Side-chain replacements in an antibody Fv designed against acyl-CoA thioesterase

Target, acyl-CoA thioesterase: MAGPDEERTRRRVHVRWRDLDTLGHLNSSVYHEYLEEGRGALVAGLGDDPADPFPWVLAHIELDYRHEVRREHGYVEIVTGVERVGSKSVTTTQRVLLPDGTVAAEGRAIIVAWDGRARGSRPLGERERAVLGGLAAADG

Starting Fv: VH: QVQLQQWGAGLLKPSETLSLTCAVYGGSVTRRDWSWIRQPPGKGLEWIGEIIDGVSTIYNPSLKSRVTMSVDTSKNQFSLKVSSVTAADTAVYFCARRRGFASPIYVWGKGTTVTVSS VL: QSVLTQPPSASGTPGQRVSISCSGSSSIISNRFVWWYQQLPGTAPKLLIFDNDERPSGVPDRFSGSKSGTSASLAISGLRSEDEADYYCAAKVPGTGVTVFGTGTKVTVL

The two are predicted to dock like this:
């Protein structure tokens, strides 16, 4: 069983027939959904409000597609790392891996901590800062 | 806190293979991205390529046929080889680190001067 | 095609403001964060500005970056003699994984 850090940083996503375009390749828009699942896993359970499971907004994303994903691959692995933790934001780096380890896509995203009641950005909470800061620091 | 220390042969003859090594301190070579950049005398910076998460490589297309990068996980080092060198490969070579895709290169080695005789 | 063009030189007297442009295709400059590096004589480059306009810890606020359209700009206000260096912009080329550096600008303090 993967440890707590792997539960946040690695997510396996199975490729469904409905995810594919007419050429049998993963639709480019679906990569964003897969990457969003990875970011969700990264921050899962860290917020103060259990009624808001993802109190973050996406402020920026860059994405390159490097290798097609087909149904025959079966699944991809979404690897999500923390590059930088700011006062209100977190910069993540992500990769979509084929089962053989080939990089199918690479992404970088900035997410901003969000207060749904105040409808604005907020500083990271104590748990958010401790956990995400620890992930950033673990790699130097 | 990541620090890089680099070394390798500084004087080569044409057709030899350039070989440089970069040791990583304060981080694992198997995580994040590791780059090589060179700078010919009096000229600008040229990105040579990088190793992604210690496994995958991407090379500058202008050099791809002659460049190989590798990782030695037991020594926490990564390396550059450039085959069939000519005087055009004379440069200062830097190893460097970035945290991931589209992240800035933020840590640089001090550079290794490589001269290819004419 | 994958070229970031900078003026070869720029100069100013102490206290003045100097700006350096970085021009490229819209696919690079418009769609990617731009980074700036300072290279003092005889040393390795150092990250000066990242993600268009962010300063790493330890970089004075007299250095600033901006981006508009297909051009990015580095500004040095309150120019000092220690700012005499080469400056490079950089960005990642979309879809290729390749990093490109600008042609470089030598800043001279008169």
């Amino acid at each position: 069983m993967a440890g707590p850090d792997e539960e946040r940083t690695r997510r396996r996503v199975h490729v469904r027939w409905r995810d594919l375009d007419t050429l049998g390749h993963l639709n480019s828009s679906v990569y964003h959904e897969y990457l969003e699942e990875g970011r969700g896993a990264l921050v899962a359970g860290l917020g103060d409000d259990p009624a808001d499971p993802f109190p973050w907004v996406l402020a920026h994303i860059e994405l390159d597609y490097r290798h097609e994903v087909r149904r025959e691959h079966g699944y991809v692995e979404i690897v999500t790392g923390v590059e930088r933790v700011g006062s209100k934001s977190v910069t993540t780096t992500q990769r979509v891996l084929l089962p053989d380890g080939t990089v199918a896509a690479e992404g970088r995203a900035i997410i901003v901590a969000w207060d749904g009641r105040a409808r604005g950005s907020r500083p990271l909470g104590e748990r958010e800062r401790a956990v995400l800061g620890g992930l950033a620091a673990a790699d130097g | 806190q990541v620090q890089l220390q680099q070394w390798g042969a500084g004087l080569l003859k044409p057709s030899e293979t350039l070989s440089l090594t970069c040791a990583v301190y304060g981080g694992s070579v198997t995580r994040r991205d590791w780059s090589w950049i060179r700078q010919p005398p009096g000229k600008g910076l040229e990105w040579i390529g990088e190793i992604i998460d210690g496994v995958s490589t991407i090379y500058n297309p202008s050099l791809k046929s002659r460049v190989t990068m590798s990782v030695d996980t037991s020594k926490n080092q990564f390396s550059l080889k450039v085959s069939s060198v000519t005087a055009a490969d004379t440069a200062v070579y830097f190893c460097a680190r970035r945290r991931g895709f589209a992240s800035p290169i933020y840590v640089w080695g001090k550079g290794t001067t490589v001269t290819v005789s004419s | 095609q994958s070229v970031l063009t900078q003026p070869p030189s720029a100069s100013g007297t102490p206290g003045q403001r100097v700006s350096i442009s970085c021009s490229g295709s819209s696919s690079i400059i418009s769609n990617r964060f731009v980074w700036w590096y300072q290279q003092l004589p005889g040393t390795a480059p150092k990250l000066l500005i990242f993600d268009n306009d962010e300063r790493p810890s330890g970089v004075p606020d007299r250095f600033s970056g901006s981006k508009s359209g297909t051009s990015a700009s580095l500004a040095i206000s309150g120019l000092r003699s220690e700012d005499e260096a080469d400056y490079y912009c950089a960005a990642k080329v979309p879809g290729t994984g390749v990093t490109v550096f600008g042609t470089g600008t030598k800043v001279t303090v008169l």

The site is a sheet face plus the target's C-terminal end. Its strands expose both acids (Glu62, Asp64, Glu83, Glu106) and bases (Arg84, Arg95, Arg108), with Arg66 on an adjoining loop. The last helix supplies Asp139, followed by the terminal Gly140. Numbering is sequential along each chain and follows no antibody scheme. All structures and outcomes here are computed, and nothing has been measured in a lab.

1. Light-chain Gly95Lys replaces a CDR-L3 glycine whose backbone hydrogen-bonds to target Asp64. Against the baseline, which at this point is the starting Fv, the mutant is predicted to be a far poorer binder. The model cannot place it reliably, so there are no new contacts to read. A lysine near an aspartate looks attractive, but the loop may need glycine's small size or backbone freedom to reach Asp64 at all.

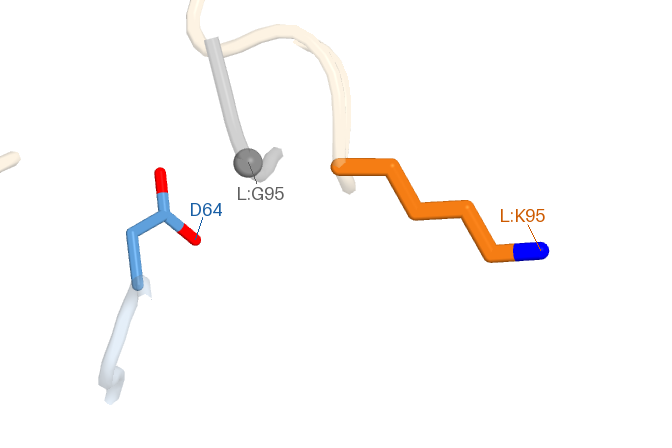
Light-chain Gly95Lys beside target Asp64, with the old side chain in gray, the new one in orange and target residues in blue. The close-ups each come from a single predicted structure, whose polar contacts are dashed; a bond that most other predictions lack is treated as absent in the text.

2. Heavy-chain Ser103Phe replaces a CDR-H3 serine that hydrogen-bonds to target Glu83 and Arg108. Relative to the baseline, it is expected to bind worse. No dependable binding geometry emerges. Phenylalanine has no hydroxyl to offer, and its ring is probably too bulky for a position between these charged side chains.

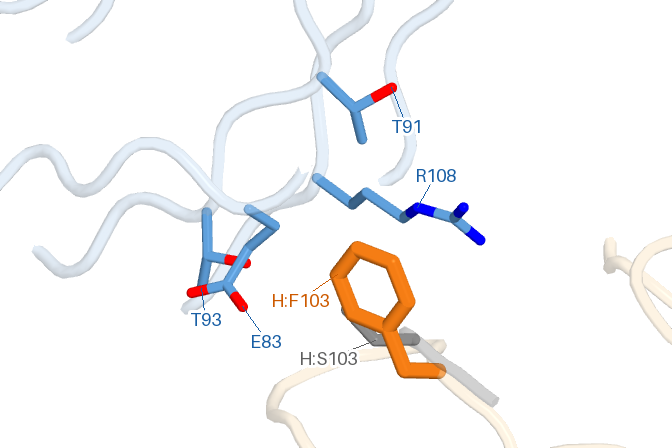
Heavy-chain Ser103Phe with target Glu83, Thr91, Thr93 and Arg108.

3. Heavy-chain Ile52Gln changes a CDR-H2 residue that rests against target Arg95. In the model, this mutant behaves as a compromised binder, and its placement becomes uncertain. Arginine has a hydrocarbon stem as well as a charged tip, and a polar amide may cover that stem less well than isoleucine does.

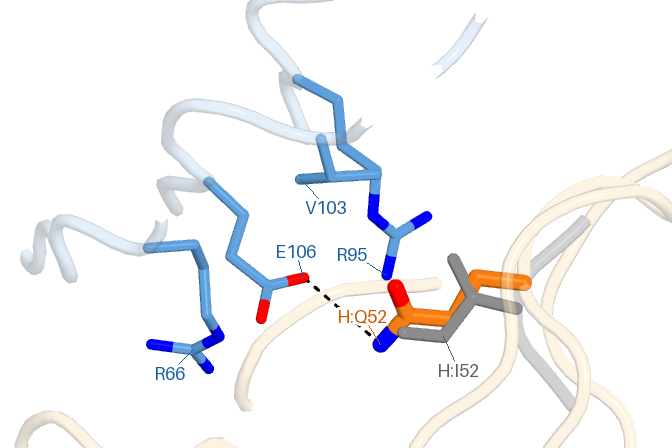
Heavy-chain Ile52Gln with target Arg66, Arg95, Val103 and Glu106.

4. Heavy-chain Ile52Leu changes the same isoleucine against target Arg95. The model suggests that affinity is higher than before, and this mutant becomes the baseline. Leucine keeps the Arg95 contact, while elsewhere light-chain Arg32 stops packing against target Glu62. Taken with the glutamine result, this points to a preference for an aliphatic side chain. Moving the branch outward may improve the fit, though the contacts alone do not explain the gain.

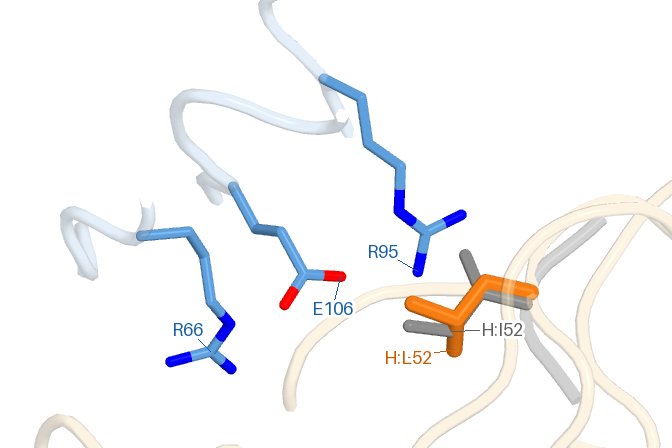
Heavy-chain Ile52Leu with target Arg66, Arg95 and Glu106.

5. Heavy-chain Ala102Ser adds a hydroxyl to a CDR-H3 alanine that lies against target Arg108 and hydrogen-bonds to it through the backbone. Against the baseline, the replacement is predicted to give a poorer binder. Serine keeps those contacts and adds a hydrogen bond to target Glu62. Light-chain Phe33 also gains contact with Arg108, but light-chain Arg32 loses its salt bridge to Glu62. The hydroxyl may be competing with a more valuable partner for that carboxylate.

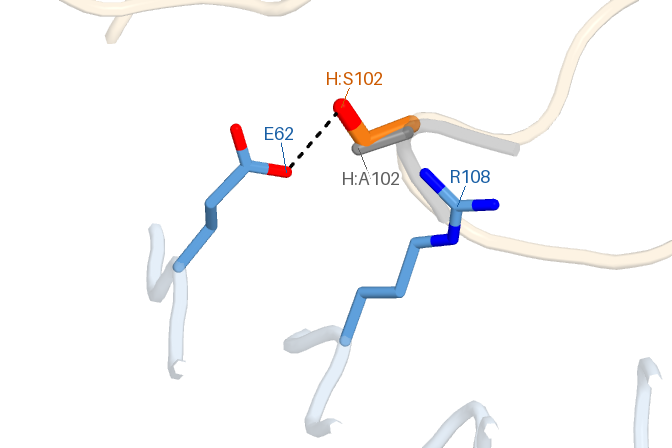
Heavy-chain Ala102Ser with target Glu62 and Arg108.

6. Heavy-chain Ala102Asp puts an acid in place of that alanine next to target Arg108. Relative to the baseline, it is expected to bind far worse. The model finds no convincing complex. A salt bridge to Arg108 is conceivable, but target Glu62 is also close, so repulsion and the cost of burying a charge probably outweigh it.

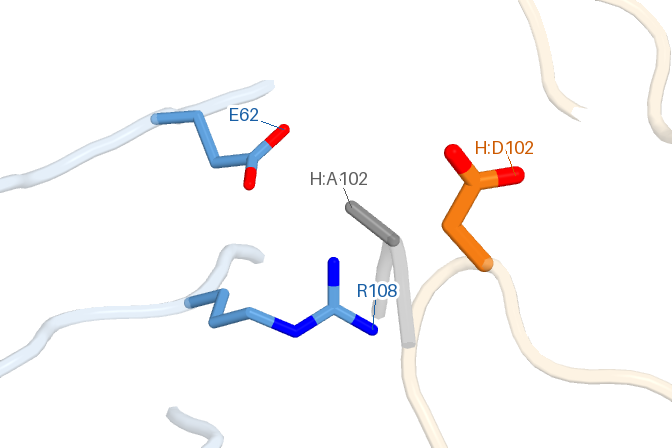
Heavy-chain Ala102Asp with target Glu62 and Arg108.

7. Heavy-chain Ile105Gly removes a CDR-H3 side chain that has no persistent contact with the target. The modelled mutant behaves as a severely compromised binder and has no well-defined position on the target. Direct contacts cannot explain this. Isoleucine may support the loop from within the Fv, whereas glycine would leave a gap and loosen the backbone.

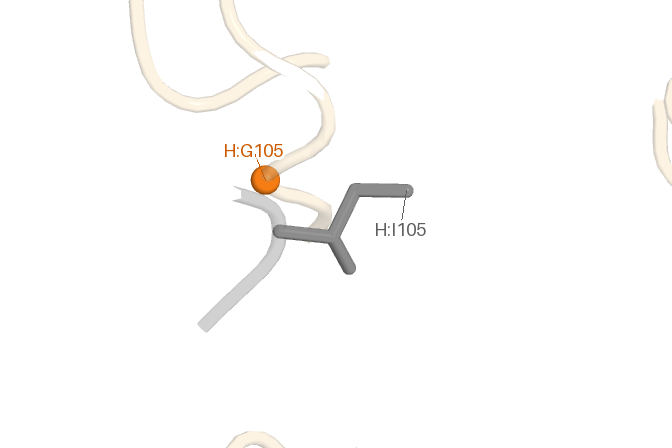
Heavy-chain Ile105Gly, with no target residue near enough to draw.

8. Heavy-chain Ala102Arg puts a long, basic side chain where alanine meets target Arg108. The model suggests that affinity is far lower than before, and it offers no trustworthy pose. Arginine could in principle reach target Glu62 or Asp64, but it probably crowds and repels Arg108. Since serine, aspartate and arginine all fall short of alanine, the simplest reading is that this spot suits a small, nonpolar residue.

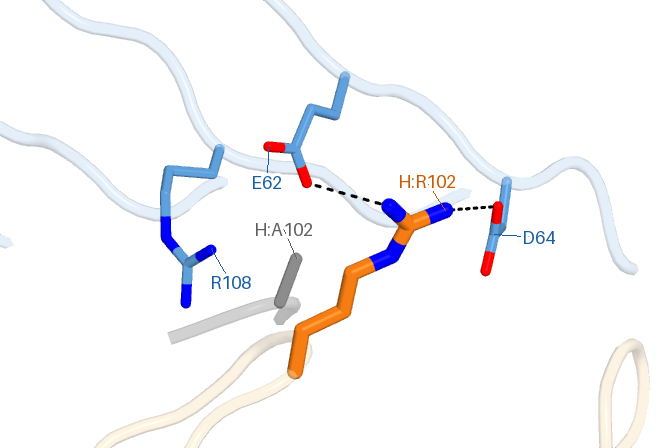
Heavy-chain Ala102Arg with target Glu62, Asp64 and Arg108.

9. Heavy-chain Phe101Pro replaces the CDR-H3 ring that lies across target Glu62, Leu63, Asp64, Glu106 and Gly107. Against the baseline, the mutant is predicted to be a much poorer binder, with no reliable docking. Gly107 has no side chain and likely leaves a hollow in the sheet for the ring. Proline cannot cover that surface and may also distort the loop.

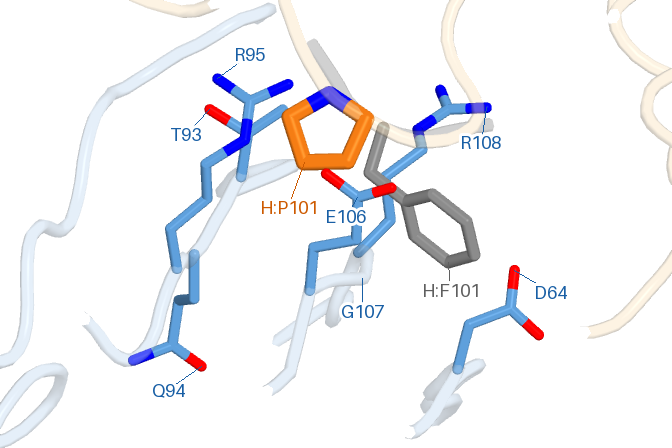
Heavy-chain Phe101Pro with target residues including Asp64, Thr93, Glu106, Gly107 and Arg108.

10. Heavy-chain Arg31Asn changes a CDR-H1 arginine that leans on target Asp139 and forms a salt bridge with it. Relative to the baseline, it is expected to bind much worse. The resulting complex is too uncertain to assign contacts. Asparagine is short and neutral, so it presumably lacks both the reach and the charge to hold the end of the target's helix.

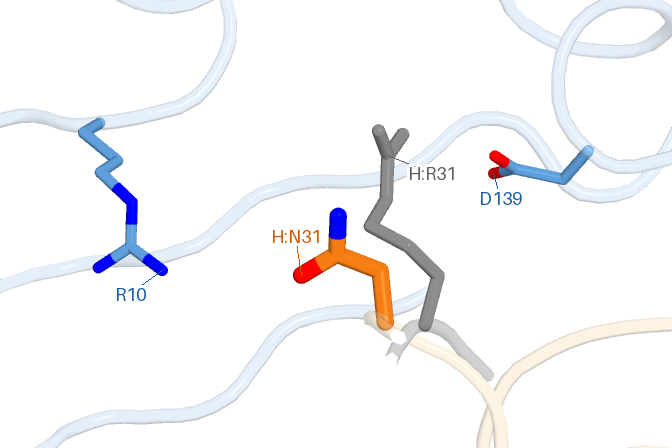
Heavy-chain Arg31Asn, laid onto the earlier design's pose, with target Arg10 and Asp139.

11. Light-chain Thr99Tyr enlarges a CDR-L3 residue that makes no consistent target contact. In the model it behaves as an improved binder, so it joins heavy-chain Leu52 in the baseline. Tyrosine makes no consistent contact either, but the interface shifts elsewhere. Heavy-chain Ile58 now rests on target Arg66, heavy-chain Phe101 reaches target Arg108, and light-chain Arg32 again packs against target Glu62. Heavy-chain Ser103 loses its hydrogen bonds to target Glu83 and Arg108, which suggests that bulk was the main problem with phenylalanine there. The benefit appears indirect, perhaps through packing between the Fv's loops.

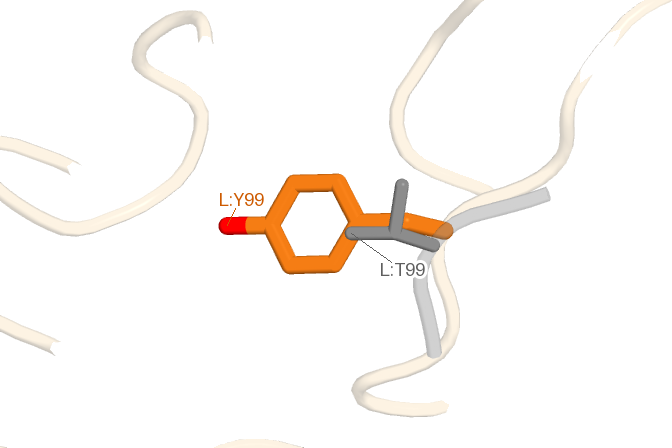
Light-chain Thr99Tyr, with no target residue near enough to draw.

12. Heavy-chain Val55Arg replaces a CDR-H2 valine that has no lasting contact with the target. The model suggests that affinity stays about where it was, and the baseline keeps valine. Arginine only grazes target Leu97 and Gly101. The position probably lies at the exposed rim, where a charge costs little and gains little.

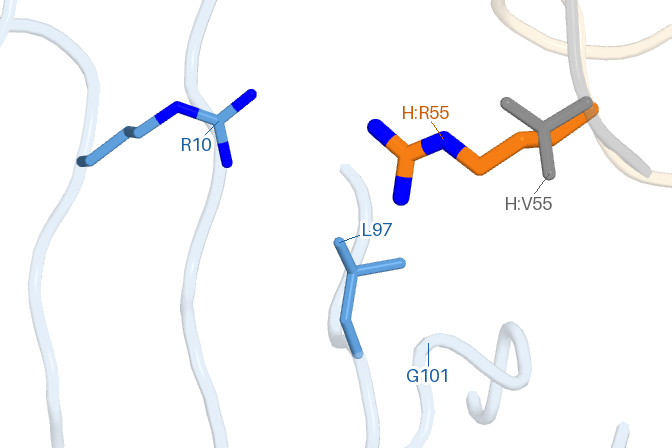
Heavy-chain Val55Arg with target Arg10, Leu97 and Gly101.

13. Heavy-chain Ile58Val shortens the CDR-H2 side chain that rests on target Arg66. Against the baseline, the binder is predicted to be essentially unchanged, and isoleucine stays. Valine just brushes Arg66, so close packing there seems to contribute little.

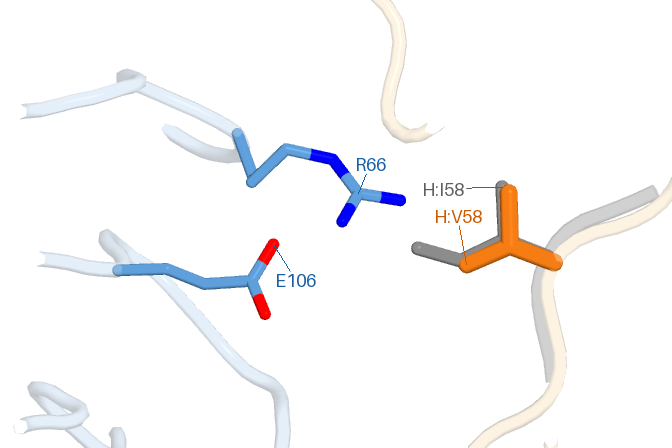
Heavy-chain Ile58Val with target Arg66 and Glu106.

14. Heavy-chain Arg32Tyr replaces a CDR-H1 arginine that lies against target Asp139, forms a salt bridge with it and hydrogen-bonds to the backbone of target Val82. Relative to the baseline, it is expected to bind far worse. The model settles on no credible arrangement. Tyrosine keeps the bulk but not the charge, and it probably cannot link the helix end to the strand as arginine does.

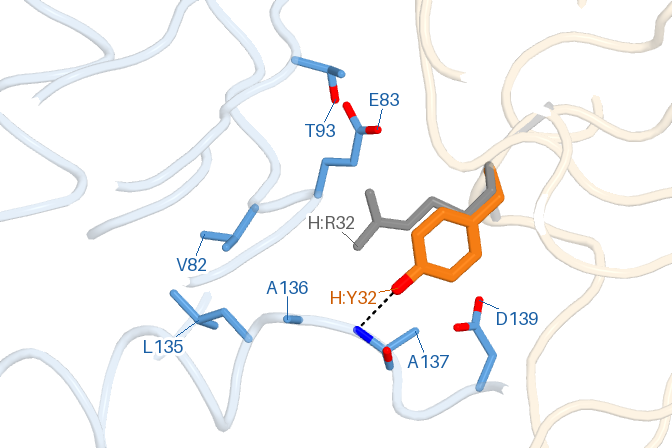
Heavy-chain Arg32Tyr with target residues including Val82, Glu83, Leu135, Ala136 and Asp139.

The best design overall carries heavy-chain Ile52Leu and light-chain Thr99Tyr. It is predicted to bind far better than the starting Fv, with a confidently modelled interface.

Final Fv: VH: QVQLQQWGAGLLKPSETLSLTCAVYGGSVTRRDWSWIRQPPGKGLEWIGEILDGVSTIYNPSLKSRVTMSVDTSKNQFSLKVSSVTAADTAVYFCARRRGFASPIYVWGKGTTVTVSS VL: QSVLTQPPSASGTPGQRVSISCSGSSSIISNRFVWWYQQLPGTAPKLLIFDNDERPSGVPDRFSGSKSGTSASLAISGLRSEDEADYYCAAKVPGTGVYVFGTGTKVTVL

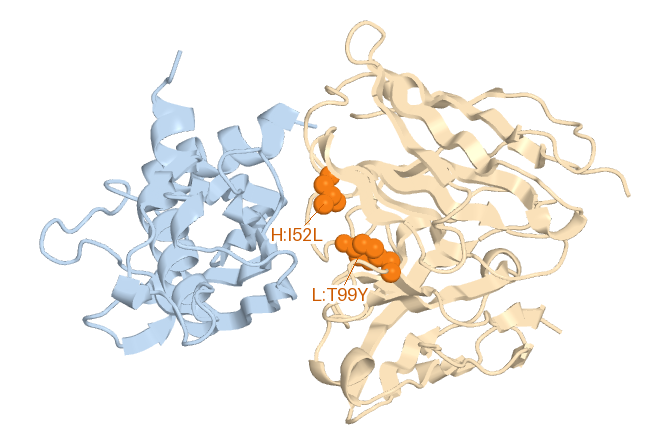
The whole final complex, with the target in pale blue, the Fv in pale orange, and heavy-chain Leu52 and light-chain Tyr99 as orange spheres.

For this target, the predictions favor a CDR-H3 that fits closely onto the sheet. That means an aromatic ring at heavy-chain 101, alanine at 102 beside target Arg108, a small residue at 103 and a supporting hydrophobic side chain at 105. They also favor arginines at heavy-chain 31 and 32 for target Asp139, leucine at heavy-chain 52 against target Arg95, glycine at light-chain 95 by target Asp64, and tyrosine at light-chain 99 behind the interface. Heavy-chain 55 and 58 look more forgiving.

Other charge pairs appear in the final model but are untested by replacement. Heavy-chain Asp33 and Asp53 meet target Arg95, and light-chain Asp51 meets target Arg108. Light-chain Arg32 pairs with target Glu62 and Asp64, and light-chain Lys92 also reaches Asp64.

The predictions argue against neutralizing the CDR-H1 arginines, making heavy-chain 52 polar, or trading large CDR-H3 side chains for glycine or proline. They also discourage adding bulk or charge at the small interface positions, even when an opposite charge on the target lies close by.